# Reshaping a nanobody interface on a TetR family regulator

The target is a TetR family transcriptional regulator C-terminal domain-containing protein from Fructilactobacillus.

Target sequence: MNQTDRRVRKTKQAIHASLEHLLQSTSSLEQISVTQICDQADIGRKTFYSHYADKYALMDDFLTDYLDELRITCTNVTDPHDVAKKTAIWVAFFWEHRRFFRLLFADQGPYQFRQKLFDFTYEQFIEKLELPPSAAVRFICHGIDGLINDLVTSQTEPDQTALVQEITRLLQLNLDSLQS

Starting nanobody, the first parent sequence, numbered straight along the chain: EVQLVESGGGLVQPGGSLRLSCAASGVTVDRYLIGWFRQAPGKGREFVATHLDLRYRDRTNYADSVKGRFTISRDNAGNSVYLQMNSLRAEDTAVYYCLFTGLKPGTTYEAYEYWGQGTQVTVSS

Co-folded model of the target and the binder:
């Protein structure tokens, strides 16, 4: 990696760390400004705009990075029909990062981020099954995303073991009905 | 092809230390997780310590049972990882496996998972 690439990486790391810090005290995306991000990261607005067109471009990059983390964490789940392990990983992951995902699901959240999550849910639970488009497939994906929304907006940590067992049962029943 | 080579296992007294090494070769990834899992006789494989490296952030995680005693670290030059194990206890006795999981550059969902063959750690007086 050359000097220019290393400087770009360090700057983006600072911007991402700034956003993570602001998420500790913020209840809506509209309360986060580019000025706040830049002040926290100790950079000028010119530097920010050389990397991102706006805070939504930053949020998209942040979302992609989180979804890549989840992809990597789930790689040792080799049976697409064994949803219990994947469900447990997903519940723990979304609870851990709930402050970020809460902002995406809030009424102020841009629809395109919800669509990106829906596409990711389809990728992770449906795509390898090679099923035709259907209302049932959409029901499953929206159901998963709705449960993620409930999880990340909860004010208290759920009993994760009980939640994983309940979600796994529902997912397995619905996926099995599509395979017959 | 990707190969993971573990070393550094052996017999040690309670309270002693060992340093495990894992060298990955044949790997071309830019987002990855590398680390250590262990398996005691008659038990399932359990998480010990991992390092996740993403494009703009990284993170290190430890199992509660090893926090404060074990430290994961990396070779700056490559995909090598080390596990420094201090204050070893009898319950740390296990085969320790190196794990490498990563995403290929330029892909969004093609992932690789590789396990080493394991190195035995035995803690006994």
């Amino acid at each position: 990696m050359n000097q220019t690439d290393r400087r770009v990486r360090k700057t983006k790391q600072a911007i991402h760390a700034s956003l993570e810090h602001l998420l500790q005290s913020t209840s809506s995306l509209e309360q986060i400004s580019v000025t706040q991000i830049c002040d926290q990261a100790d950079i000028g607005r010119k530097t920010f705009y050389s990397h991102y067109a706006d805070k939504y471009a930053l949020m998209d990059d942040f979302l992609t990075d989180y979804l890549d983390e989840l992809r990597i964490t789930c790689t040792n789940v080799t049976d697409p029909h064994d949803v219990a392990k994947k469900t447990a990983i997903w519940v723990a992951f979304f609870w851990e990062h709930r402050r970020f995902f809460r902002l995406l699901f809030a009424d102020q959240g841009p629809y395109q981020f919800r669509q990106k999550l829906f596409d990711f849910t389809y990728e992770q639970f449906i795509e390898k099954l090679e099923l035709p488009p259907s209302a049932a497939v959409r029901f499953i994906c929206h159901g998963i995303d709705g449960l993620i929304n409930d999880l990340v907006t909860s004010q208290t940590e759920p009993d994760q073991t009980a939640l994983v067992q309940e979600i796994t049962r529902l997912l397995q029943l619905n996926l099995d009905s599509l395979q017959s | 092809e990707v190969q993971l080579v573990e070393s550094g296992g052996g017999l040690v007294q309670p309270g002693g230390s060992l340093r495990l090494s894992c060298a990955a070769s044949g790997v071309t990834v830019d987002r990855y997780l590398i680390g250590w899992f262990r398996q005691a006789p008659g038990k399932g494989r359990e998480f010990v310590a991992t390092h996740l490296d993403l494009r703009y952030r990284d993170r290190t995680n430890y199992a509660d049972s090893v926090k404060g005693r074990f430290t994961i670290s990396r070779d700056n030059a490559g995909n090598s990882v080390y596990l420094q194990m201090n204050s070893l206890r009898a319950e740390d006795t296990a085969v320790y496996y190196c794990l490498f999981t990563g995403l290929k550059p330029g892909t969004t969902y093609e992932a690789y998972e590789y396990w080493g063959q394991g190195t035995q750690v035995t803690v006994s007086s």

Every structure and every outcome described here is computed by a structure prediction model; nobody has measured binding in an assay.

## CDR2: Leu54, Arg55, Arg57 and Arg59

The first mutant carries two swaps, Arg55 to Asp in CDR2 and Ala111 to Leu in CDR3. With both in place, the complex is predicted to form less readily than the parent's. In the parent, Arg55 bonds to target Arg9 through its backbone, and Ala111 packs against target Thr75. The mutant's pose is too uncertain to show what replaces these contacts. One possible reason is that Asp puts a negative charge near target Asp65 and Asp68, which neighboring Leu54 touches. The swaps aren't separated, so neither can be blamed alone.

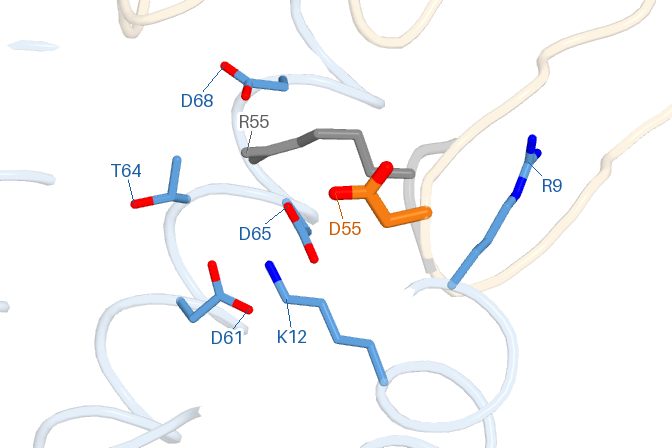
Arg55 to Asp on the binder, with target residues Arg9, Lys12, Asp61, Thr64, Asp65 and Asp68; the old side chain is gray, the new one orange and the target blue. Only one of the repeated predictions is pictured each time, with dashes for its possible hydrogen bonds; some don't hold up in repeat predictions, and the text doesn't count them.

Next come Leu54 to Phe and Arg57 to His in CDR2, plus Glu113 to Lys in CDR3. This mutant is predicted to underperform the parent sequence by a wide margin. Leu54 packs on target Asp65, Asp68 and Glu69, while Arg57 forms salt bridges with target Asp65 and Glu69 and lies against Tyr66. Glu113 makes only slight contact with Thr75 and Asn76. The model can't place the new side chains reliably. His is usually mostly neutral, so weaker pairing with the two acids is a plausible part of the loss.

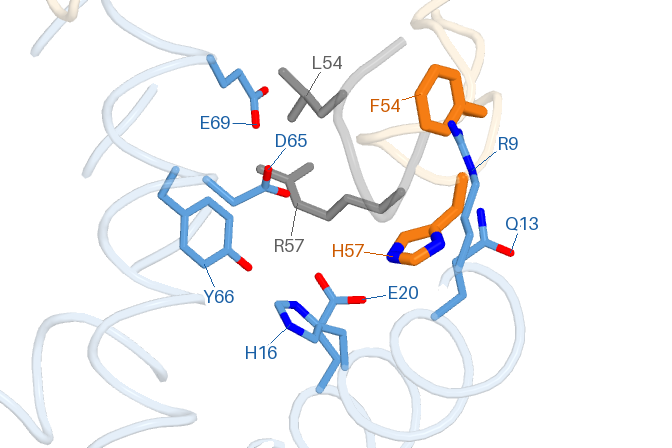
Leu54 to Phe and Arg57 to His on the binder, laid onto the earlier design's pose, with target residues Arg9, Gln13, His16, Glu20, Asp65, Tyr66 and Glu69.

The third mutant combines Arg57 to Asn with Arg59 to Tyr, both in CDR2. Versus the parent sequence, it is predicted to bind far worse. Arg57 is the residue paired with target Asp65 and Glu69; Arg59 has salt bridges to Glu69 and Glu96 and a hydrogen bond to His97. Again there is no dependable pose for the mutant. Still, neither Asn nor Tyr carries a positive charge, so the loss probably reflects acids left without partners.

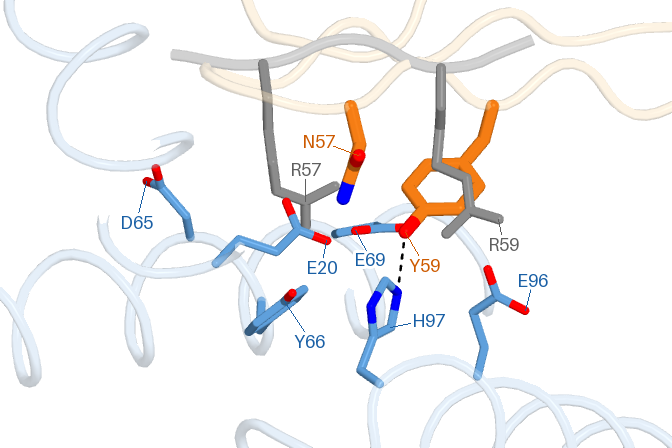
Arg57 to Asn and Arg59 to Tyr on the binder, with target residues Glu20, Asp65, Tyr66, Glu69, Glu96 and His97.

## Tyr109 and Tyr56

Here is a single swap in CDR3, Tyr109 to Trp. In terms of binding the target, it presumably makes the binder inferior to the parent sequence. Tyr109 packs on target Glu123 and has no other listed contact. Trp is bulkier and just as uncharged, so it may fit less well without offering the acid anything new. That is a guess, because the pose is unclear.

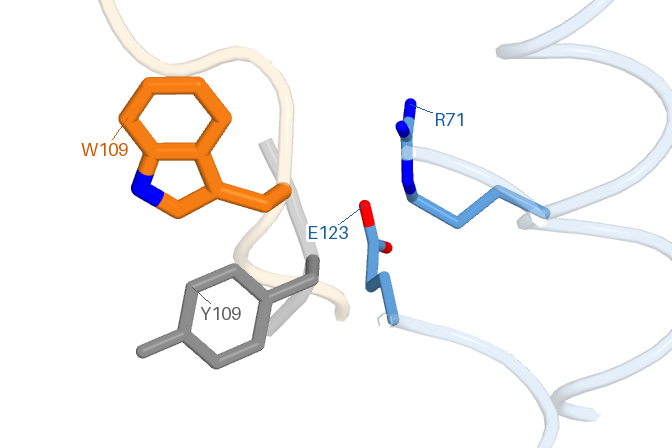
Tyr109 to Trp on the binder, with target residues Arg71 and Glu123.

Now Tyr56 to Phe in CDR2 joins Glu113 to Asp in CDR3. The pair leaves what is predicted to be a much weaker binder. Tyr56 packs on target Lys12 and His16, and Glu113 grazes Thr75 and Asn76. Phe keeps the ring but drops the hydroxyl, which may matter in such polar surroundings. The parent's contacts show no bond from that hydroxyl, though, and the mutant's can't be read with confidence, so the size of the drop stays unexplained.

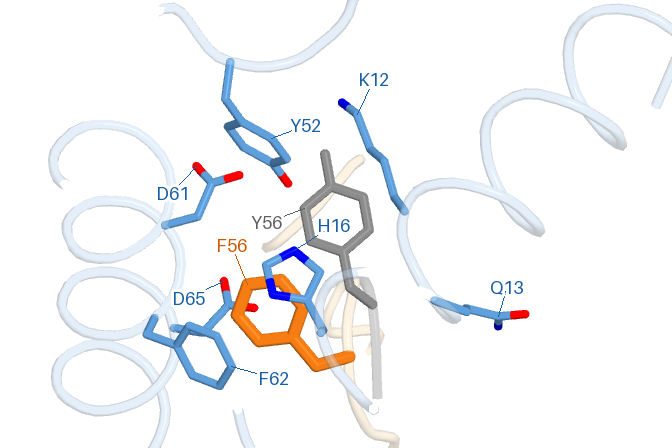
Tyr56 to Phe on the binder, with target residues Lys12, Gln13, His16, Tyr52, Asp61, Phe62 and Asp65.

## CDR1, Leu52 and CDR3

This mutant has three swaps: Arg31 to Thr in CDR1, Leu52 to Ile in CDR2 and Tyr109 to Arg in CDR3. If they were made together, binding would probably be improved, and all three carry forward. Arg31 gives up its salt bridge with target Asp68, and Thr31 merely brushes Asp68 and Ile72. Ile52 keeps its packing on Ile72 but leaves Glu69. Arg109 exchanges Glu123 for a new salt bridge with Asp68, despite sitting close to the like-charged Arg71. Asp68 thus keeps a positive partner, which may help offset the losses, including Leu54's packing on Asp65 and Asp68.

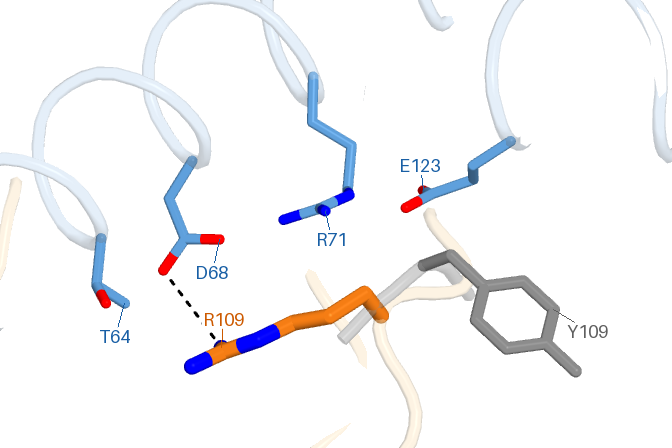
Tyr109 to Arg on the binder, with target residues Thr64, Asp68, Arg71 and Glu123.

Two CDR3 swaps follow, Thr101 to Ala and Glu113 to Lys. The complex is predicted to form more readily, and both join the parent sequence. Ala101 still packs on target Thr75 but lets go of Ile72. Lys113 only skims Thr75 and Val77, much as Glu113 skimmed Asn76. Elsewhere, Trp115 gains packing on Thr78, while Arg55 loses a backbone hydrogen bond to Asp65. These small changes don't really explain the gain.

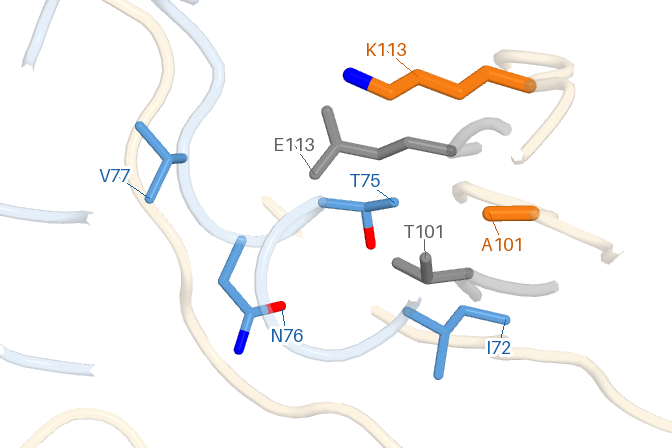
Thr101 to Ala and Glu113 to Lys on the binder, with target residues Ile72, Thr75, Asn76 and Val77.

## CDR2 again, with positions 32 and 111

Arg55 to Ile and Tyr56 to Pro change two CDR2 neighbors at once. The mutant is predicted to underperform the parent sequence badly. By now the Arg55 side chain pairs with target Asp61 and Asp65, and Tyr56 packs on Lys12, Gln13, His16 and Asp61 while hydrogen bonding to Asp61. No reliable pose shows the replacements, but neither Ile nor Pro has a side chain that can form such polar contacts, a likely contributor to the loss.

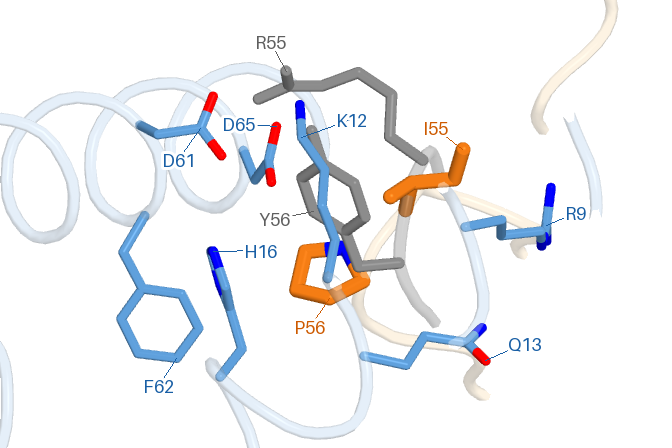
Arg55 to Ile and Tyr56 to Pro on the binder, with target residues Arg9, Lys12, Gln13, His16, Asp61, Phe62 and Asp65.

Tyr32 to Arg in CDR1 is paired with Ala111 to Leu in CDR3, the latter seen before in other company. Versus the parent sequence, this mutant is predicted to bind better, so both swaps stay. Arg32 grazes target Ile72 just as Tyr32 did. Leu111 packs properly on Thr75, where Ala111 had only a light touch, so the larger greasy side chain may be contributing. Thr31 and Ala101 also gain packing on Ile72, and Arg59 regains its hydrogen bond to His97.

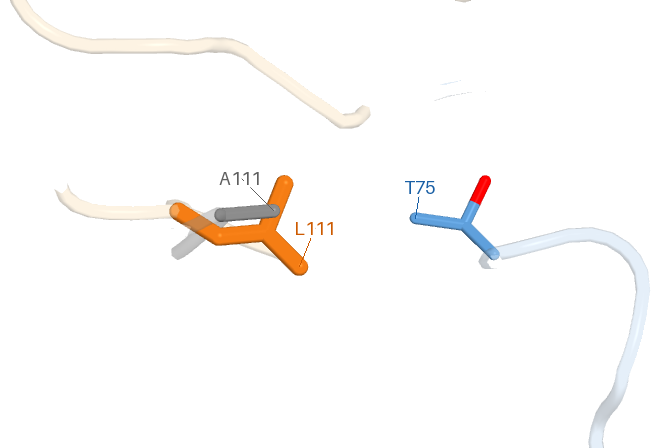
Ala111 to Leu on the binder, with target residue Thr75.

The next mutant takes Arg59 to Glu in CDR2 and Leu111 to Gln in CDR3. It is presumably far inferior to the parent sequence. Arg59 pairs with target Glu69 and Glu96, so a Glu there would likely repel both. Leu111's packing on Thr75 is also at stake, but the pose is too uncertain to follow either residue, and the two effects can't be divided.

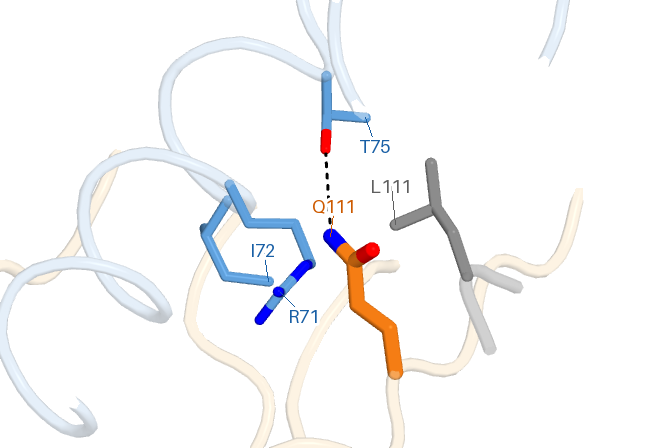
Leu111 to Gln on the binder, with target residues Arg71, Ile72 and Thr75.

Arg55 to Asp returns, this time alongside Lys113 to Glu. The result is predicted to be a weaker binder. Here the contacts are visible: Asp55 forms a salt bridge with target Lys12, but the links from Arg55 to Arg9, Asp61 and Asp65 are gone. Glu113 packs on Thr75, and Tyr56 shifts from Lys12 and Gln13 toward Asp65. One new salt bridge probably doesn't repay what Arg55 supplied, though Glu113 may share the blame.

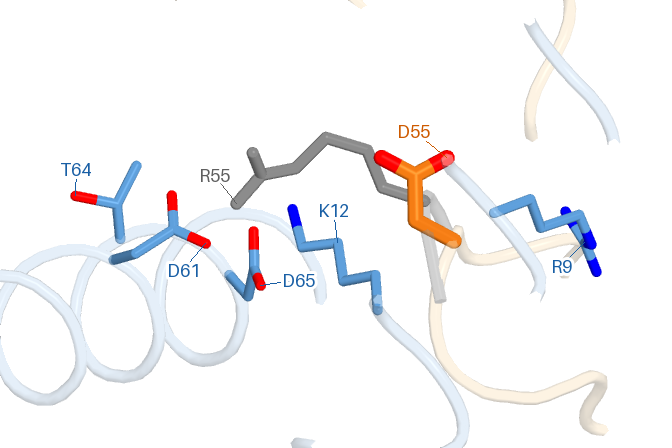
Arg55 to Asp on the binder, with target residues Arg9, Lys12, Asp61, Thr64 and Asp65.

## CDR1: positions 30 to 33

Asp30 to Arg is a lone swap in CDR1. If it were made, binding would probably be improved, and it enters the parent sequence. Asp30 has no steady contact with the target, whereas Arg30 packs on target Arg9, a neighbor of like charge. Arg55 and Arg59 each lose a hydrogen bond, and Leu111 moves from Thr75 to Ile72. None of this accounts for the benefit.

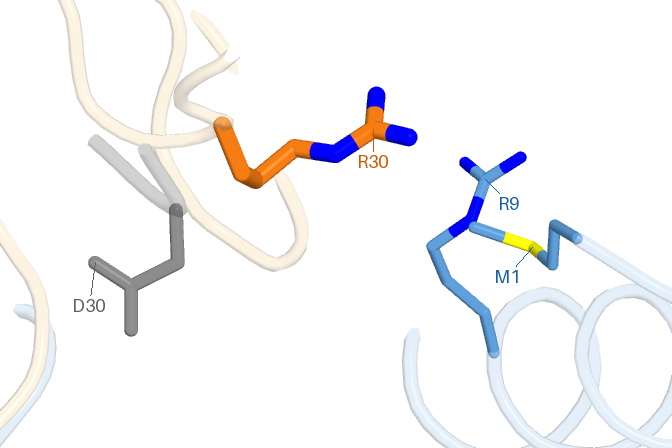
Asp30 to Arg on the binder, with target residues Met1 and Arg9.

Staying in CDR1, Arg32 goes back to Tyr and Leu33 becomes Gly. The complex is predicted to form more readily, and both swaps are kept. Tyr32 touches target Ile72 as lightly as Arg32 did. Gly33 gives up Leu33's packing on Ile72 and Thr75, but Leu103 now packs on Ile72 and Leu111 returns to Thr75. Perhaps the smaller residue leaves room for those CDR3 side chains. Arg55 also regains its backbone hydrogen bond to Asp65.

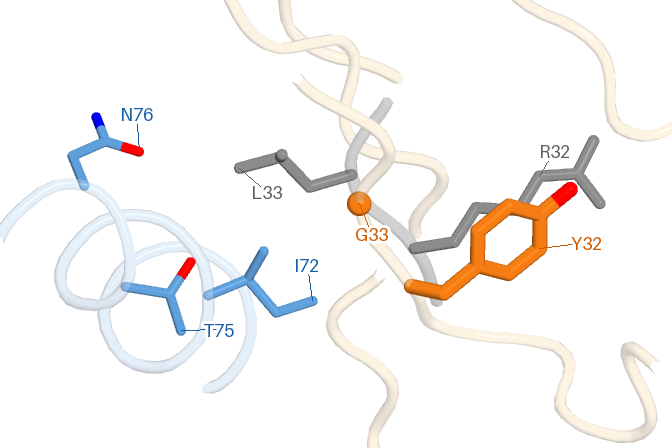
Arg32 to Tyr and Leu33 to Gly on the binder, with target residues Ile72, Thr75 and Asn76.

## CDR2 and the end of CDR3

Three swaps arrive together: Arg30 to Asn, Arg59 to Tyr and Leu111 to His. This mutant is predicted to underperform the parent sequence by a long way. Arg59's salt bridges to target Glu69 and Glu96 are the largest contacts at stake, and Tyr has no charge to replace them. Leu111's packing on Thr75 is exposed too. With no trustworthy pose, the blame can't be apportioned.

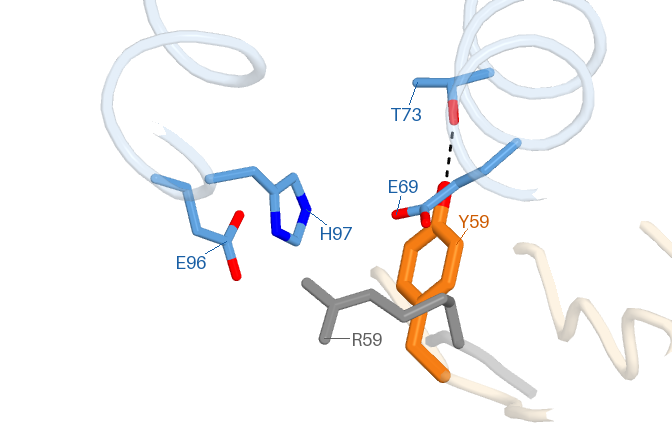
Arg59 to Tyr on the binder, with target residues Glu69, Thr73, Glu96 and His97.

Lys113 to Thr is a single CDR3 swap. Versus the parent sequence, it is predicted to bind far worse. Lys113 packs on target Thr75; Thr113 has no steady contact, perhaps because it is shorter. Contacts made by Arg30, Arg55 and Arg57 also drop out, yet such modest changes hardly explain so large a fall.

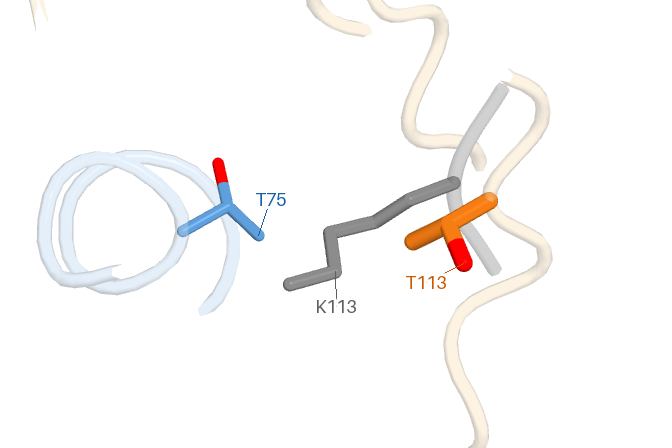
Lys113 to Thr on the binder, with target residue Thr75.

Arg55 to His and Arg57 to Tyr alter two CDR2 arginines together. The mutant is presumably far inferior to the parent sequence. His55 merely grazes target Arg9, losing the contacts with Asp61 and Asp65. Tyr57 brushes Gln13, Asp65, Tyr66 and Glu69 without a salt bridge, and Tyr56 loses its hydrogen bond to Asp61. Losing firm charge pairing is the likeliest reason.

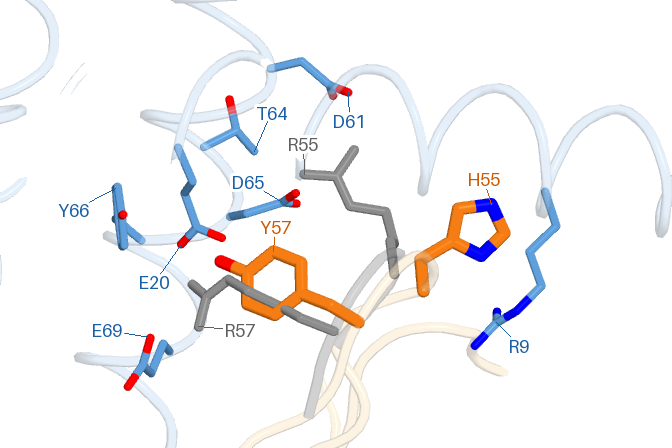
Arg55 to His and Arg57 to Tyr on the binder, with target residues Arg9, Glu20, Asp61, Thr64, Asp65, Tyr66 and Glu69.

## The complete interface

The best design overall is therefore the parent sequence that entered that last comparison, with Arg30, Thr31, Tyr32, Gly33, Ile52, Ala101, Arg109, Leu111 and Lys113. It is predicted to bind far better than the starting nanobody.

Best design: EVQLVESGGGLVQPGGSLRLSCAASGVTVRTYGIGWFRQAPGKGREFVATHIDLRYRDRTNYADSVKGRFTISRDNAGNSVYLQMNSLRAEDTAVYYCLFAGLKPGTTRELYKYWGQGTQVTVSS

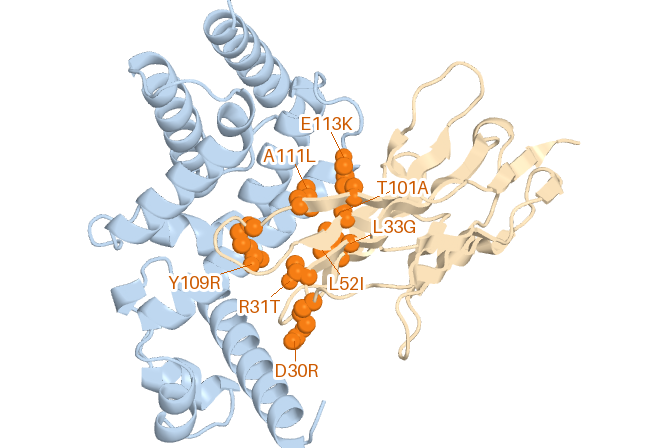
The whole final complex, with the target pale blue, the binder pale orange and the side chains that differ from the start shown as orange spheres.

## What this target wants from a binder

The predictions favor positive charge in CDR2. Arg55, Arg57 and Arg59 face target Asp61, Asp65, Glu69 and Glu96, and every mutant replacing any of them loses, though always with other swaps present. Neutral or acidic side chains look like poor substitutes. Tyr56 seems worth keeping for its packing and its bond to Asp61; Phe and Pro both appear in losing pairs. Leu54 also looks best left alone, on thinner evidence.

In CDR3, Arg109 suits Asp68, although it arrived with two other swaps; Trp at that position loses by itself. Small or greasy residues suit the patch around Ile72 and Thr75: Ala101, Leu103 and Leu111. Leu111 did well in one pairing and poorly in another, while Gln and His appear only in losing combinations. Lys113 is favored over Thr, for reasons the contacts leave open.

In CDR1, Arg30 helps on its own, again without a clear cause. Gly33 arrived in a winning pair, and position 32 gives no firm rule, since Arg and Tyr each came in with a gain. Framework residues Phe37, Phe47 and Trp115 pack around target Asn76 and Thr78; they were never varied, so keeping them is simply the cautious choice.